# Fitting a nanobody to a bacterial DUF2442 domain

The site on this bacterial DUF2442 domain-containing protein mixes acidic side chains with aromatic rings and a few basic groups, spread over helices and loops. A binder has to cover the greasy parts without stripping water from charges it cannot pair.

The target sequence: MIIYITKAEFIEDYTVKLSFNDGMVMLVNLKNSIFNDHRKIFEPLKDVQYFKKFTLDTWTLVWPNGVDFAPEYLYELAVKQNEKAHNIIYH

The starting nanobody: EVQLVESGGGVVQPGGSLRLSCAASGFTISGYLMYWYRQAAGIERELIASIFPSGNTLYVDSVKGRFTISRDNSENTMYLQMNSLRAEDTGLYYCASLNLGPIRLRDREEYWGQGTLVTVSS

Backbone model:
């Protein structure tokens, strides 16, 4: 089963609610992913108003400047964050 | 040079068990998402089990409760324990790896093994 995102909802700040094709629904916070990666392509995403401009393509989140997160990366990150906070939301 | 080498395939009766190994060289598996795929004759390759760096595992329904994916980072090897084997489990089994970099199109790094044959027949 190839993992991809079926639905995405901005929640607040750098937190997005993601629905995956395996039925998992999880909150993910992308602040560290964006701020700790020093590549220039991430710089616009450090502005929350720009961060909110993501769209969902067939597979994942995409920003106007071409940043797209690997769905598998987002899945693992969400799992790790929710293990510590017990925030996993099942539907 | 990066390589994934599967082993442990063979012929087994229905209800039997096999343990497949996927030995990696040229990289360390600890940071990678690791997969098992299988391919029966005339059918597209099917992803059947995944294990994430965190240890989280995913399975297709047809193998849940019968197959267990695991890894041993000290041996740089992934395993698939296959129990209660059925005729429909017959096929070529491949391991694969994916580097979990954040940017899909720029960070994706994917490696494949050559496969090991599993035959379930009476």
């Amino acid at each position: 089963m190839i993992i991809y995102i079926t639905k995405a909802e901005f929640i607040e700040d750098y937190t997005v609610k993601l629905s995956f094709n395996d039925g998992m629904v999880m909150l993910v916070n992308l602040k560290n992913s964006i701020f700790n990666d020093h590549r220039k392509i991430f710089e616009p995403l450090k502005d929350v108003q720009y961060f909110k401009k993501f769209t969902l393509d067939t597979w994942t989140l995409v920003w106007p400047n071409g940043v797209d997160f690997a769905p598998e990366y987002l899945y693992e990150l969400a799992v790790k964050q929710n293990e510590k906070a017990h925030n996993i939301i099942y539907h | 040079e990066v390589q994934l080498v599967e082993s442990g395939g063979g012929v087994v009766q229905p209800g039997g068990s096999l343990r497949l190994s996927c030995a990696a060289s040229g990289f360390t598996i600890s940071g990678y998402l690791m997969y098992w795929y299988r391919q029966a004759a005339g059918i597209e390759r099917e992803l059947i089990a995944s294990i994430f760096p965190s240890g989280n595992t995913l399975y297709v329904d047809s193998v849940k409760g019968r197959f267990t994916i695991s890894r041993d980072n000290s041996e740089n090897t992934m395993y698939l324990q296959m129990n209660s084997l059925r005729a429909e489990d017959t096929g070529l089994y491949y391991c694969a790896s994916l580097n979990l970099g954040p940017i899909r199109l720029r960070d994706r790094e994917e490696y494949w093994g050559q496969g090991t044959l599993v035959t379930v027949s009476s």

All structures and binding effects here are computed, and none has been measured. Each design applies one or more swaps to the running best, initially the starting nanobody. Swapped residues always belong to the binder.

## Design 1: F52H+L98Y

Phe52 in CDR2 rests on target Tyr75 and Glu76, and Leu98 in CDR3 on target Glu72. In a word, the prediction for F52H+L98Y is worse. No reliable pose emerges, and neither swap can be blamed alone.

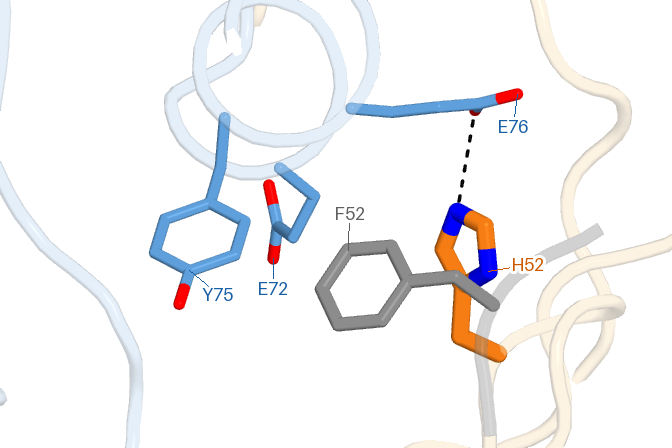
F52H beside target Glu72, Tyr75 and Glu76, with the old side chain gray, the new one orange and target residues blue. The close-ups each come from a single predicted structure, whose polar contacts are dashed; the text goes by what most predictions agree on, which may be fewer bonds.

## Design 2: F52N+R104H

Phe52 changes alongside CDR3's Arg104, which forms salt bridges to target Asp57 and Asp68 and pairs backbones with the latter. After F52N+R104H, the binder is expected to bind far more loosely. Its placement is uncertain, but losing a ring and a charge together plausibly weakens both loops' hold.

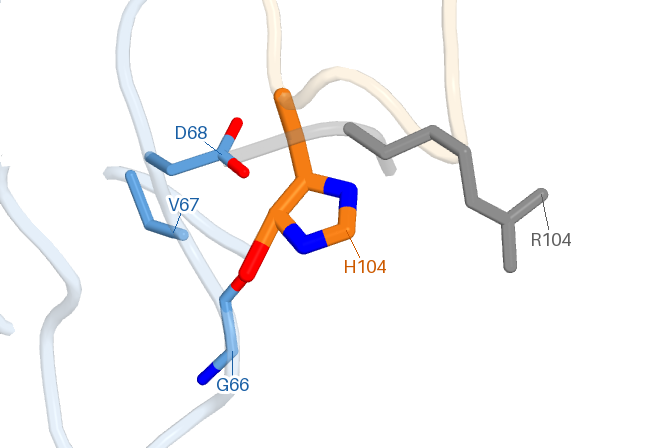
R104H near target Gly66, Val67 and Asp68, with the old binder overlaid on the new pose.

## Design 3: D107W

Asp107 in CDR3 makes a salt bridge with target Arg39. The computed verdict on D107W is detrimental. There is no dependable pose to inspect, though tryptophan cannot replace that charge pairing.

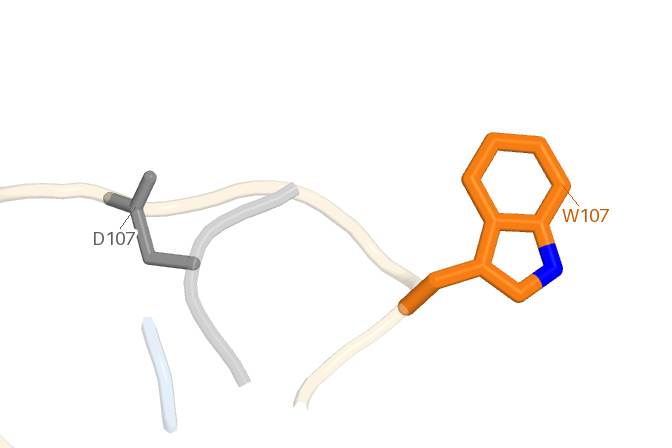
D107W, with the old binder overlaid on the new pose and no target residue close enough to draw.

## Design 4: L33Y

Leu33 in CDR1 lies against target Glu72. If I had to sum up the prediction for L33Y, I'd say worse. The complex does not settle convincingly, so crowding by the larger ring is only a guess.

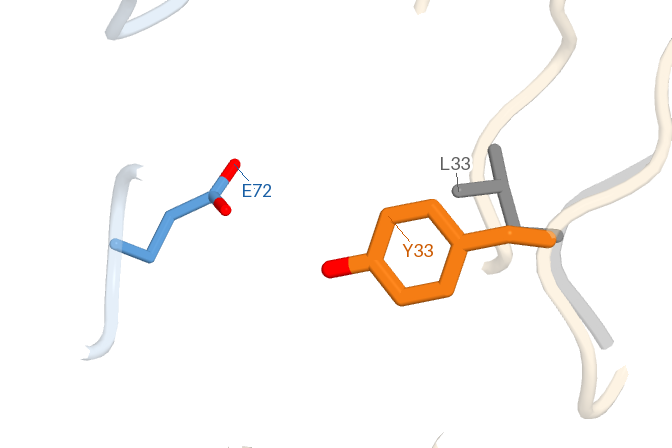
L33Y near target Glu72, with the old binder overlaid on the new pose.

## Design 5: L98S+L100K

Both CDR3 leucines touch target Glu72, and Leu100 also reaches target Glu76. After L98S+L100K, predicted binding is much looser, with no trustworthy pose. Lysine looks natural beside glutamates, but I suspect the leucines supply useful packing against their methylene groups.

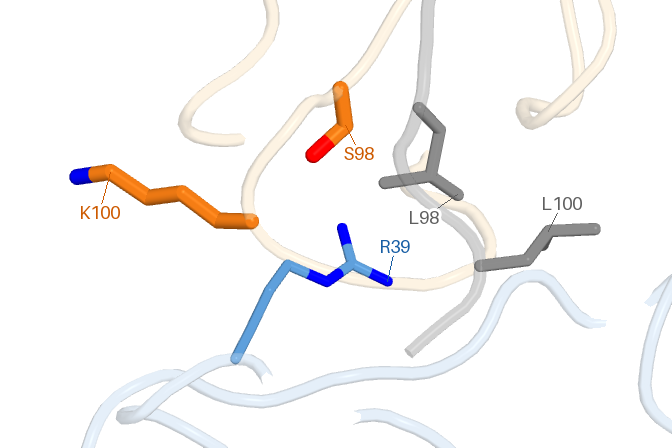
L98S+L100K with target Arg39, the old binder overlaid on the new pose.

## Design 6: G101S+L105S

In CDR3, Gly101 grazes target Ala70 and Tyr73, while Leu105 just brushes target Asp68. The modelled verdict on G101S+L105S is beneficial, and it becomes the running best.

Ser101 remains marginal, but Ser105 hydrogen-bonds to Asp68, including through backbone. Binder Arg104 gains packing against target Trp59 and loses its Asp68 salt bridge. A small hydroxyl group plausibly suits this acidic spot, although neither swap is tested alone.

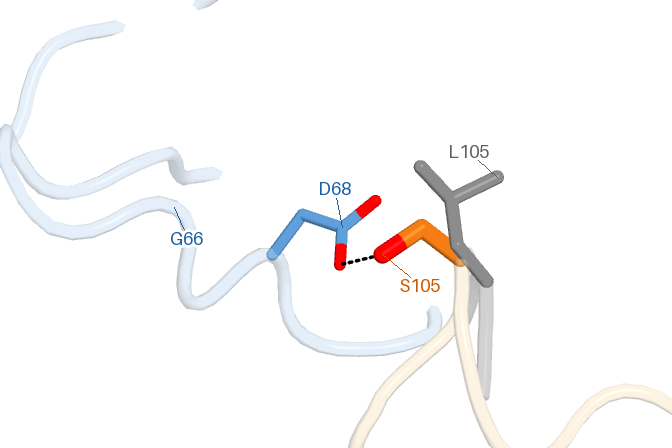
L105S beside target Gly66 and Asp68.

## Design 7: N99K

Asn99 in CDR3 has no lasting contact with the target. My word for the N99K prediction is neutral, and the swap is not kept. Lysine finds no partner either, which probably explains the indifference.

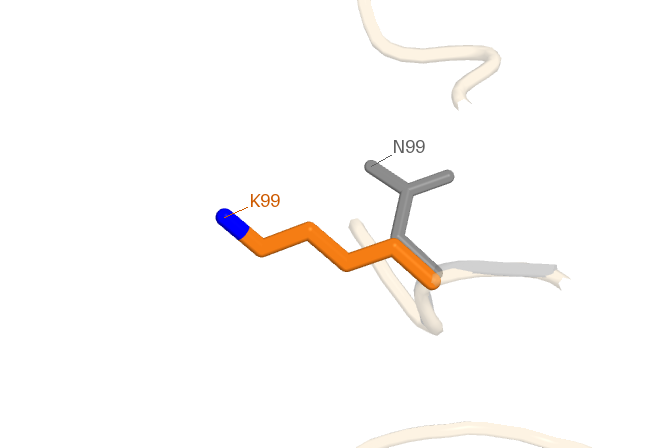
N99K, with no target residue close enough to draw.

## Design 8: F52K

In the running best, Phe52 lies across target Glu72, Tyr75 and Glu76. With F52K, the binder is predicted to hold far more weakly, and its pose is unresolved. This swap isolates the position, and suggests that a flat hydrophobic face serves this acidic helix better than a flexible positive charge.

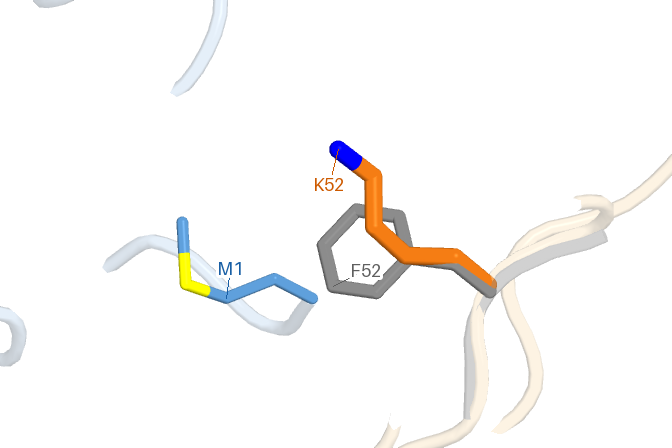
F52K with target Met1, the old binder overlaid on the new pose.

## Design 9: N56H

Asn56 in CDR2 only skims target Tyr75 and Val79. N56H is computed to be beneficial and joins the running best. Histidine both leans on Tyr75 and hydrogen-bonds to it, a double role for a polar ring that likely explains the gain. Binder Pro53 also picks up target Glu76, while binder Leu58 leaves Tyr75.

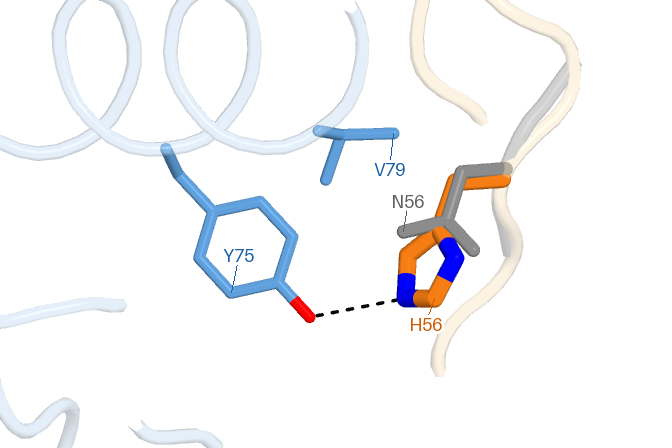
N56H beside target Tyr75 and Val79.

## Design 10: P102D

Pro102 in CDR3 nestles against target Phe69 and Tyr73 and shares a backbone hydrogen bond with target Ala70. The prediction for P102D, in short, is worse. Aspartate scarcely reaches Ala70, binder Ile103 takes over proline's contacts, and binder Arg104 loses its backbone bond to target Asp68. I read this as the loop slipping out of register.

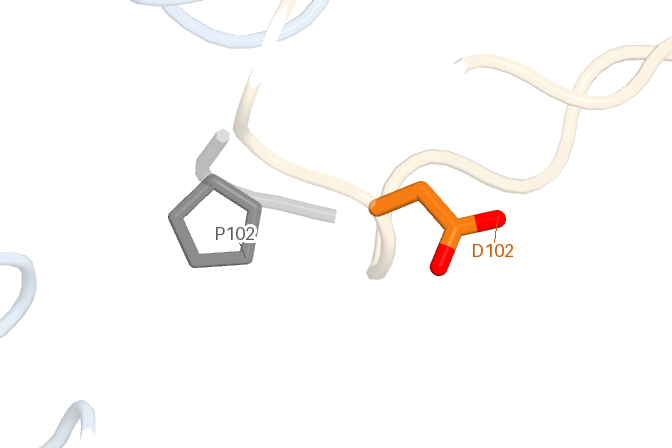
P102D, with the old binder overlaid on the new pose and no target residue within drawing range.

## Design 11: F52G+I103Q

Phe52 covers the target helix around Tyr75, and CDR3's Ile103 sits against target Arg39 and Phe42. After F52G+I103Q, expected binding is far looser. No convincing pose remains, perhaps because hydrophobic packing is removed from both loops at once.

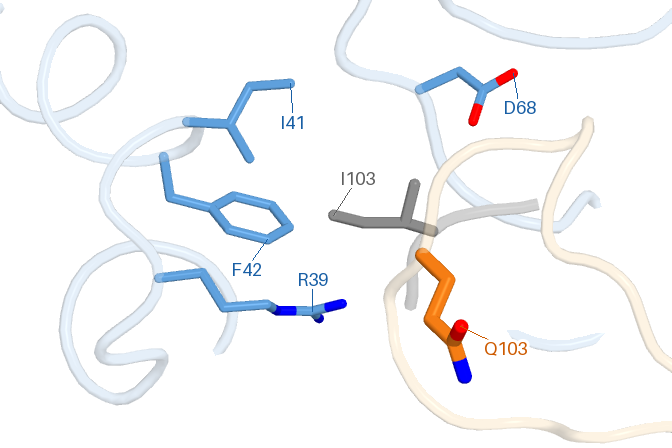
I103Q among target Arg39, Ile41, Phe42 and Asp68.

## Design 12: H56R

His56 has its ring and a hydrogen bond on target Tyr75. The computed verdict on H56R is inconsequential, so histidine stays. Arginine keeps both kinds of contact, touches target Met24 and forms a salt bridge with target Asp22. The cost of desolvating and ordering a long side chain may cancel those additions.

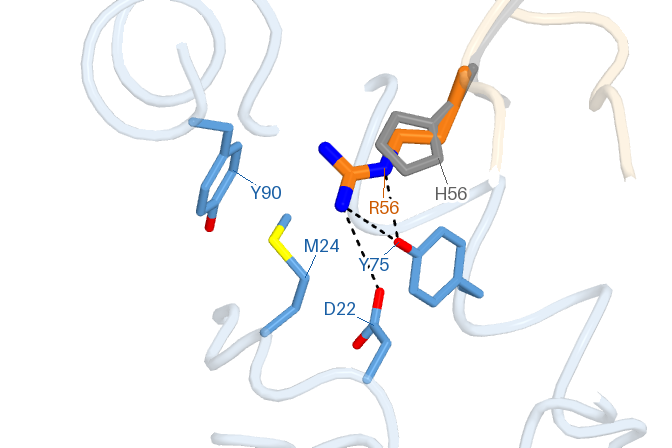
H56R with target Asp22, Met24, Tyr75 and Tyr90.

## Design 13: S101R+P102A

Ser101 brushes target Ala70 and Tyr73, while Pro102 engages both firmly, along with target Phe69. I'd sum up the prediction for S101R+P102A as far worse. Arg101 finds no steady partner, and Ala102 merely grazes target Arg39. Binder Ile103 again takes proline's place, abandoning target Arg39 and Phe42. The repeated slip points to losing proline, though arginine may contribute.

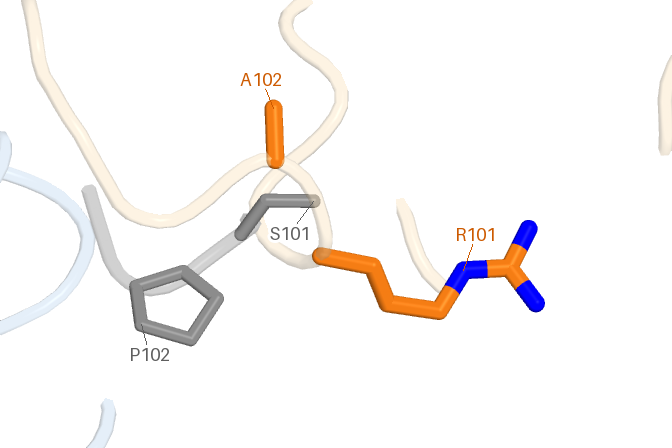
S101R+P102A, with the old binder overlaid on the new pose and no target residue near enough to show.

## Design 14: S105H

Ser105 hydrogen-bonds to target Asp68. After S105H, modelled binding is looser. Histidine presses against Asp68 and still hydrogen-bonds to it, but the bond involving backbone disappears. Serine's small size probably allows a closer approach.

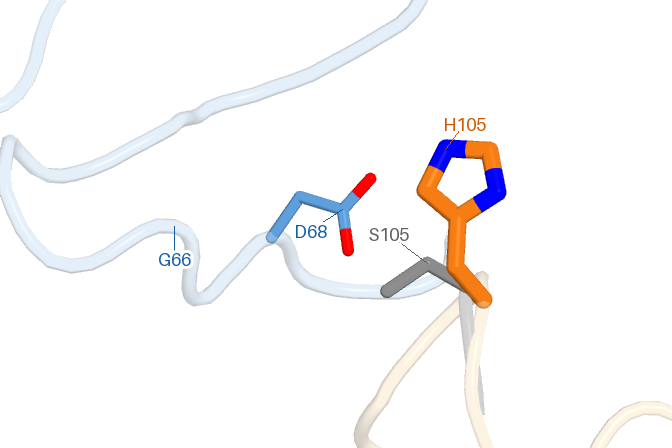
S105H beside target Gly66 and Asp68.

## Design 15: I103R

Ile103 rests on target Arg39 and Phe42. I103R comes out of the calculation as detrimental. Arginine keeps Phe42 and gains a salt bridge to target Asp68, but binder Arg104 loses its hold on both Asp68 and target Trp59. The new charge pair seems to come at its neighbour's expense.

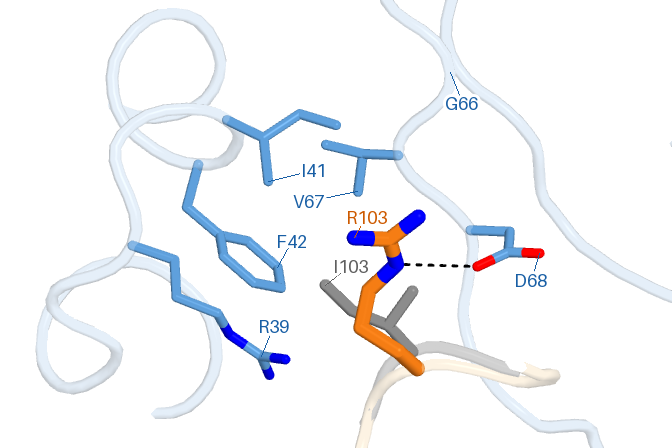
I103R among target Arg39, Ile41, Phe42 and Asp68.

## Design 16: L33W

Leu33 still contacts target Glu72. In a word, L33W is predicted to be worse. Tryptophan meets target Ile3 instead, as binder Phe52 now also does, and binder Pro53 loses target Glu76. Taken with L33Y, this suggests that large rings fit poorly here.

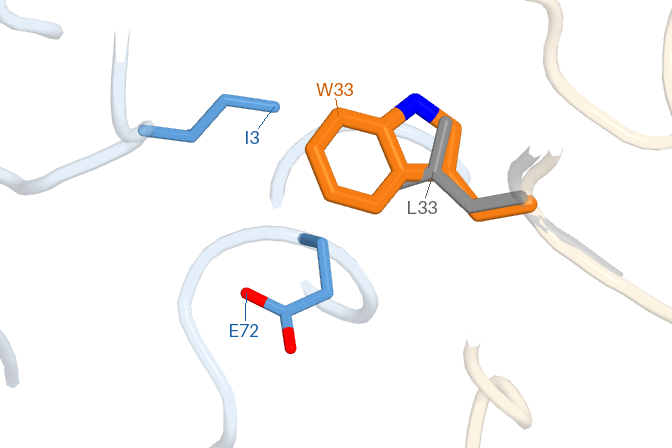
L33W with target Ile3 and Glu72.

## Design 17: I103L

Ile103, against target Arg39 and Phe42, is exchanged for its isomer. After I103L, the binder is predicted to bind tighter, and this becomes the running best. Leucine keeps the same partners, while binder Arg104 adds target Pro71. Moving the branch away from the backbone may help the loop settle, though the contacts explain little.

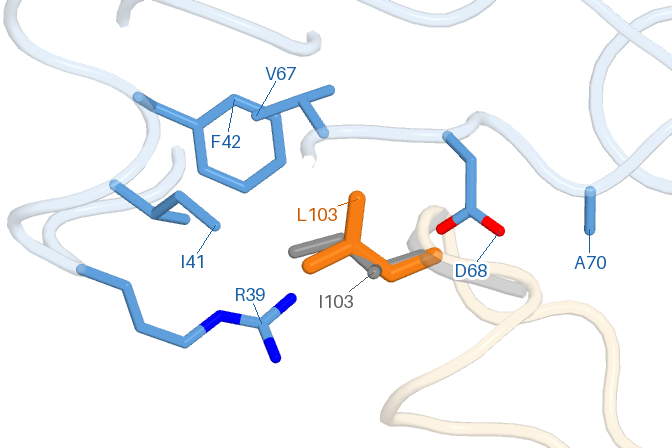
I103L among target Arg39, Ile41, Phe42, Val67, Asp68 and Ala70.

## Design 18: E110I

Glu110 in CDR3 makes no persistent contact with the target. The modelled effect of E110I is inconsequential, and glutamate stays. Isoleucine is equally unengaged, so the position probably lies outside the interface.

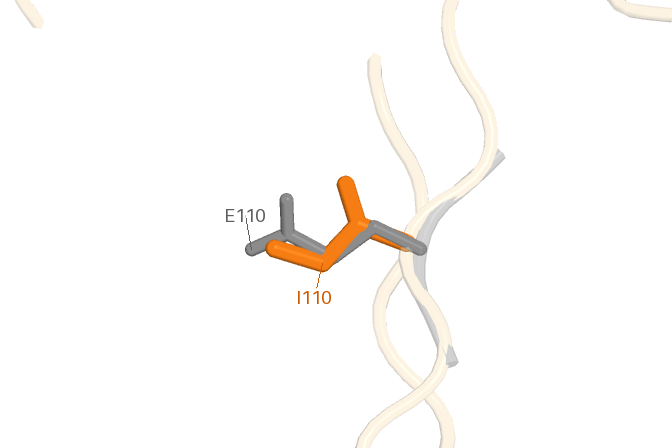
E110I, with no target residue close enough to draw.

## Design 19: P53K+S105T

Pro53 in CDR2 touches target Glu76, and Ser105 bonds to target Asp68. My summary of the P53K+S105T prediction is much worse. Lys53 trades packing for a backbone hydrogen bond to Glu76. Thr105 still bonds to Asp68 but loses the backbone interaction, while binder Arg104 regains its salt bridge there. Either swap could be responsible.

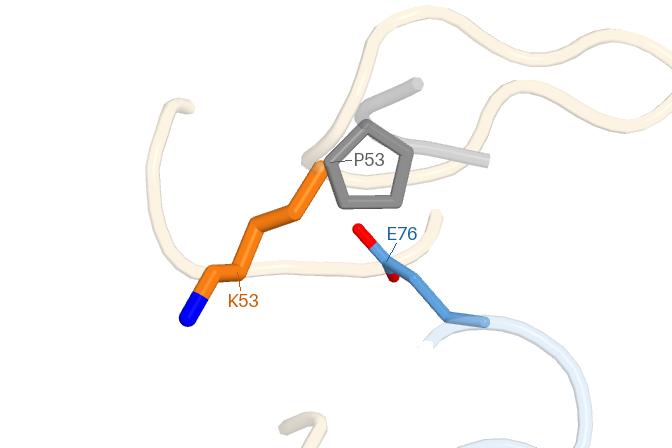
P53K beside target Glu76.

## The overall best

Design 17 is the overall best, carrying N56H+G101S+I103L+L105S. It is predicted to bind far better than the start, with moderate confidence in the modelled interface.

Its sequence: EVQLVESGGGVVQPGGSLRLSCAASGFTISGYLMYWYRQAAGIERELIASIFPSGHTLYVDSVKGRFTISRDNSENTMYLQMNSLRAEDTGLYYCASLNLSPLRSRDREEYWGQGTLVTVSS

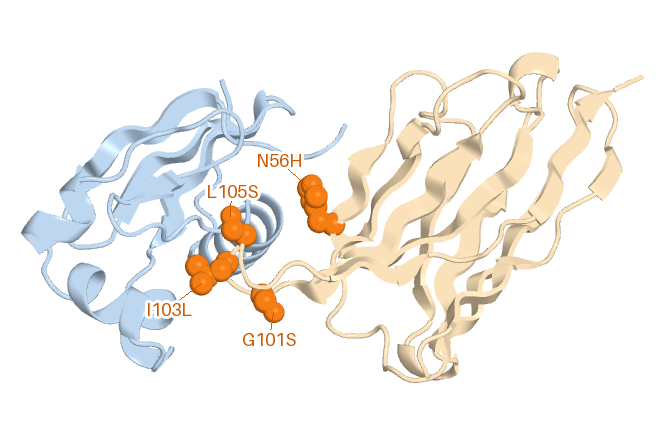
The whole final complex, with the target pale blue, the binder pale orange and side chains that differ from the start as orange spheres.

## What this target wants

Along the target helix bearing Glu72, Tyr75 and Glu76, the predictions favor hydrophobic cover from binder Phe52 and Leu33, and probably Leu98 and Leu100, which change only in paired swaps. Binder position 56 does well with a side chain that both packs against and hydrogen-bonds to target Tyr75, whether histidine or arginine.

In CDR3, they favor Pro102 against target Phe69 and Tyr73, Leu103 against target Arg39 and Phe42, and a small polar Ser105 beside target Asp68. Binder Arg104's backbone pairing with Asp68 and binder Asp107's salt bridge to Arg39 also look worth preserving.

The predictions argue against large rings at binder positions 33 and 107, extra bulk at 105, lysine at 52, aspartate at 102 and arginine at 103. Although the site is acidic, no design that adds lysine or arginine improves predicted binding, so close fit and well-placed hydrogen bonds appear to matter more than extra positive charge.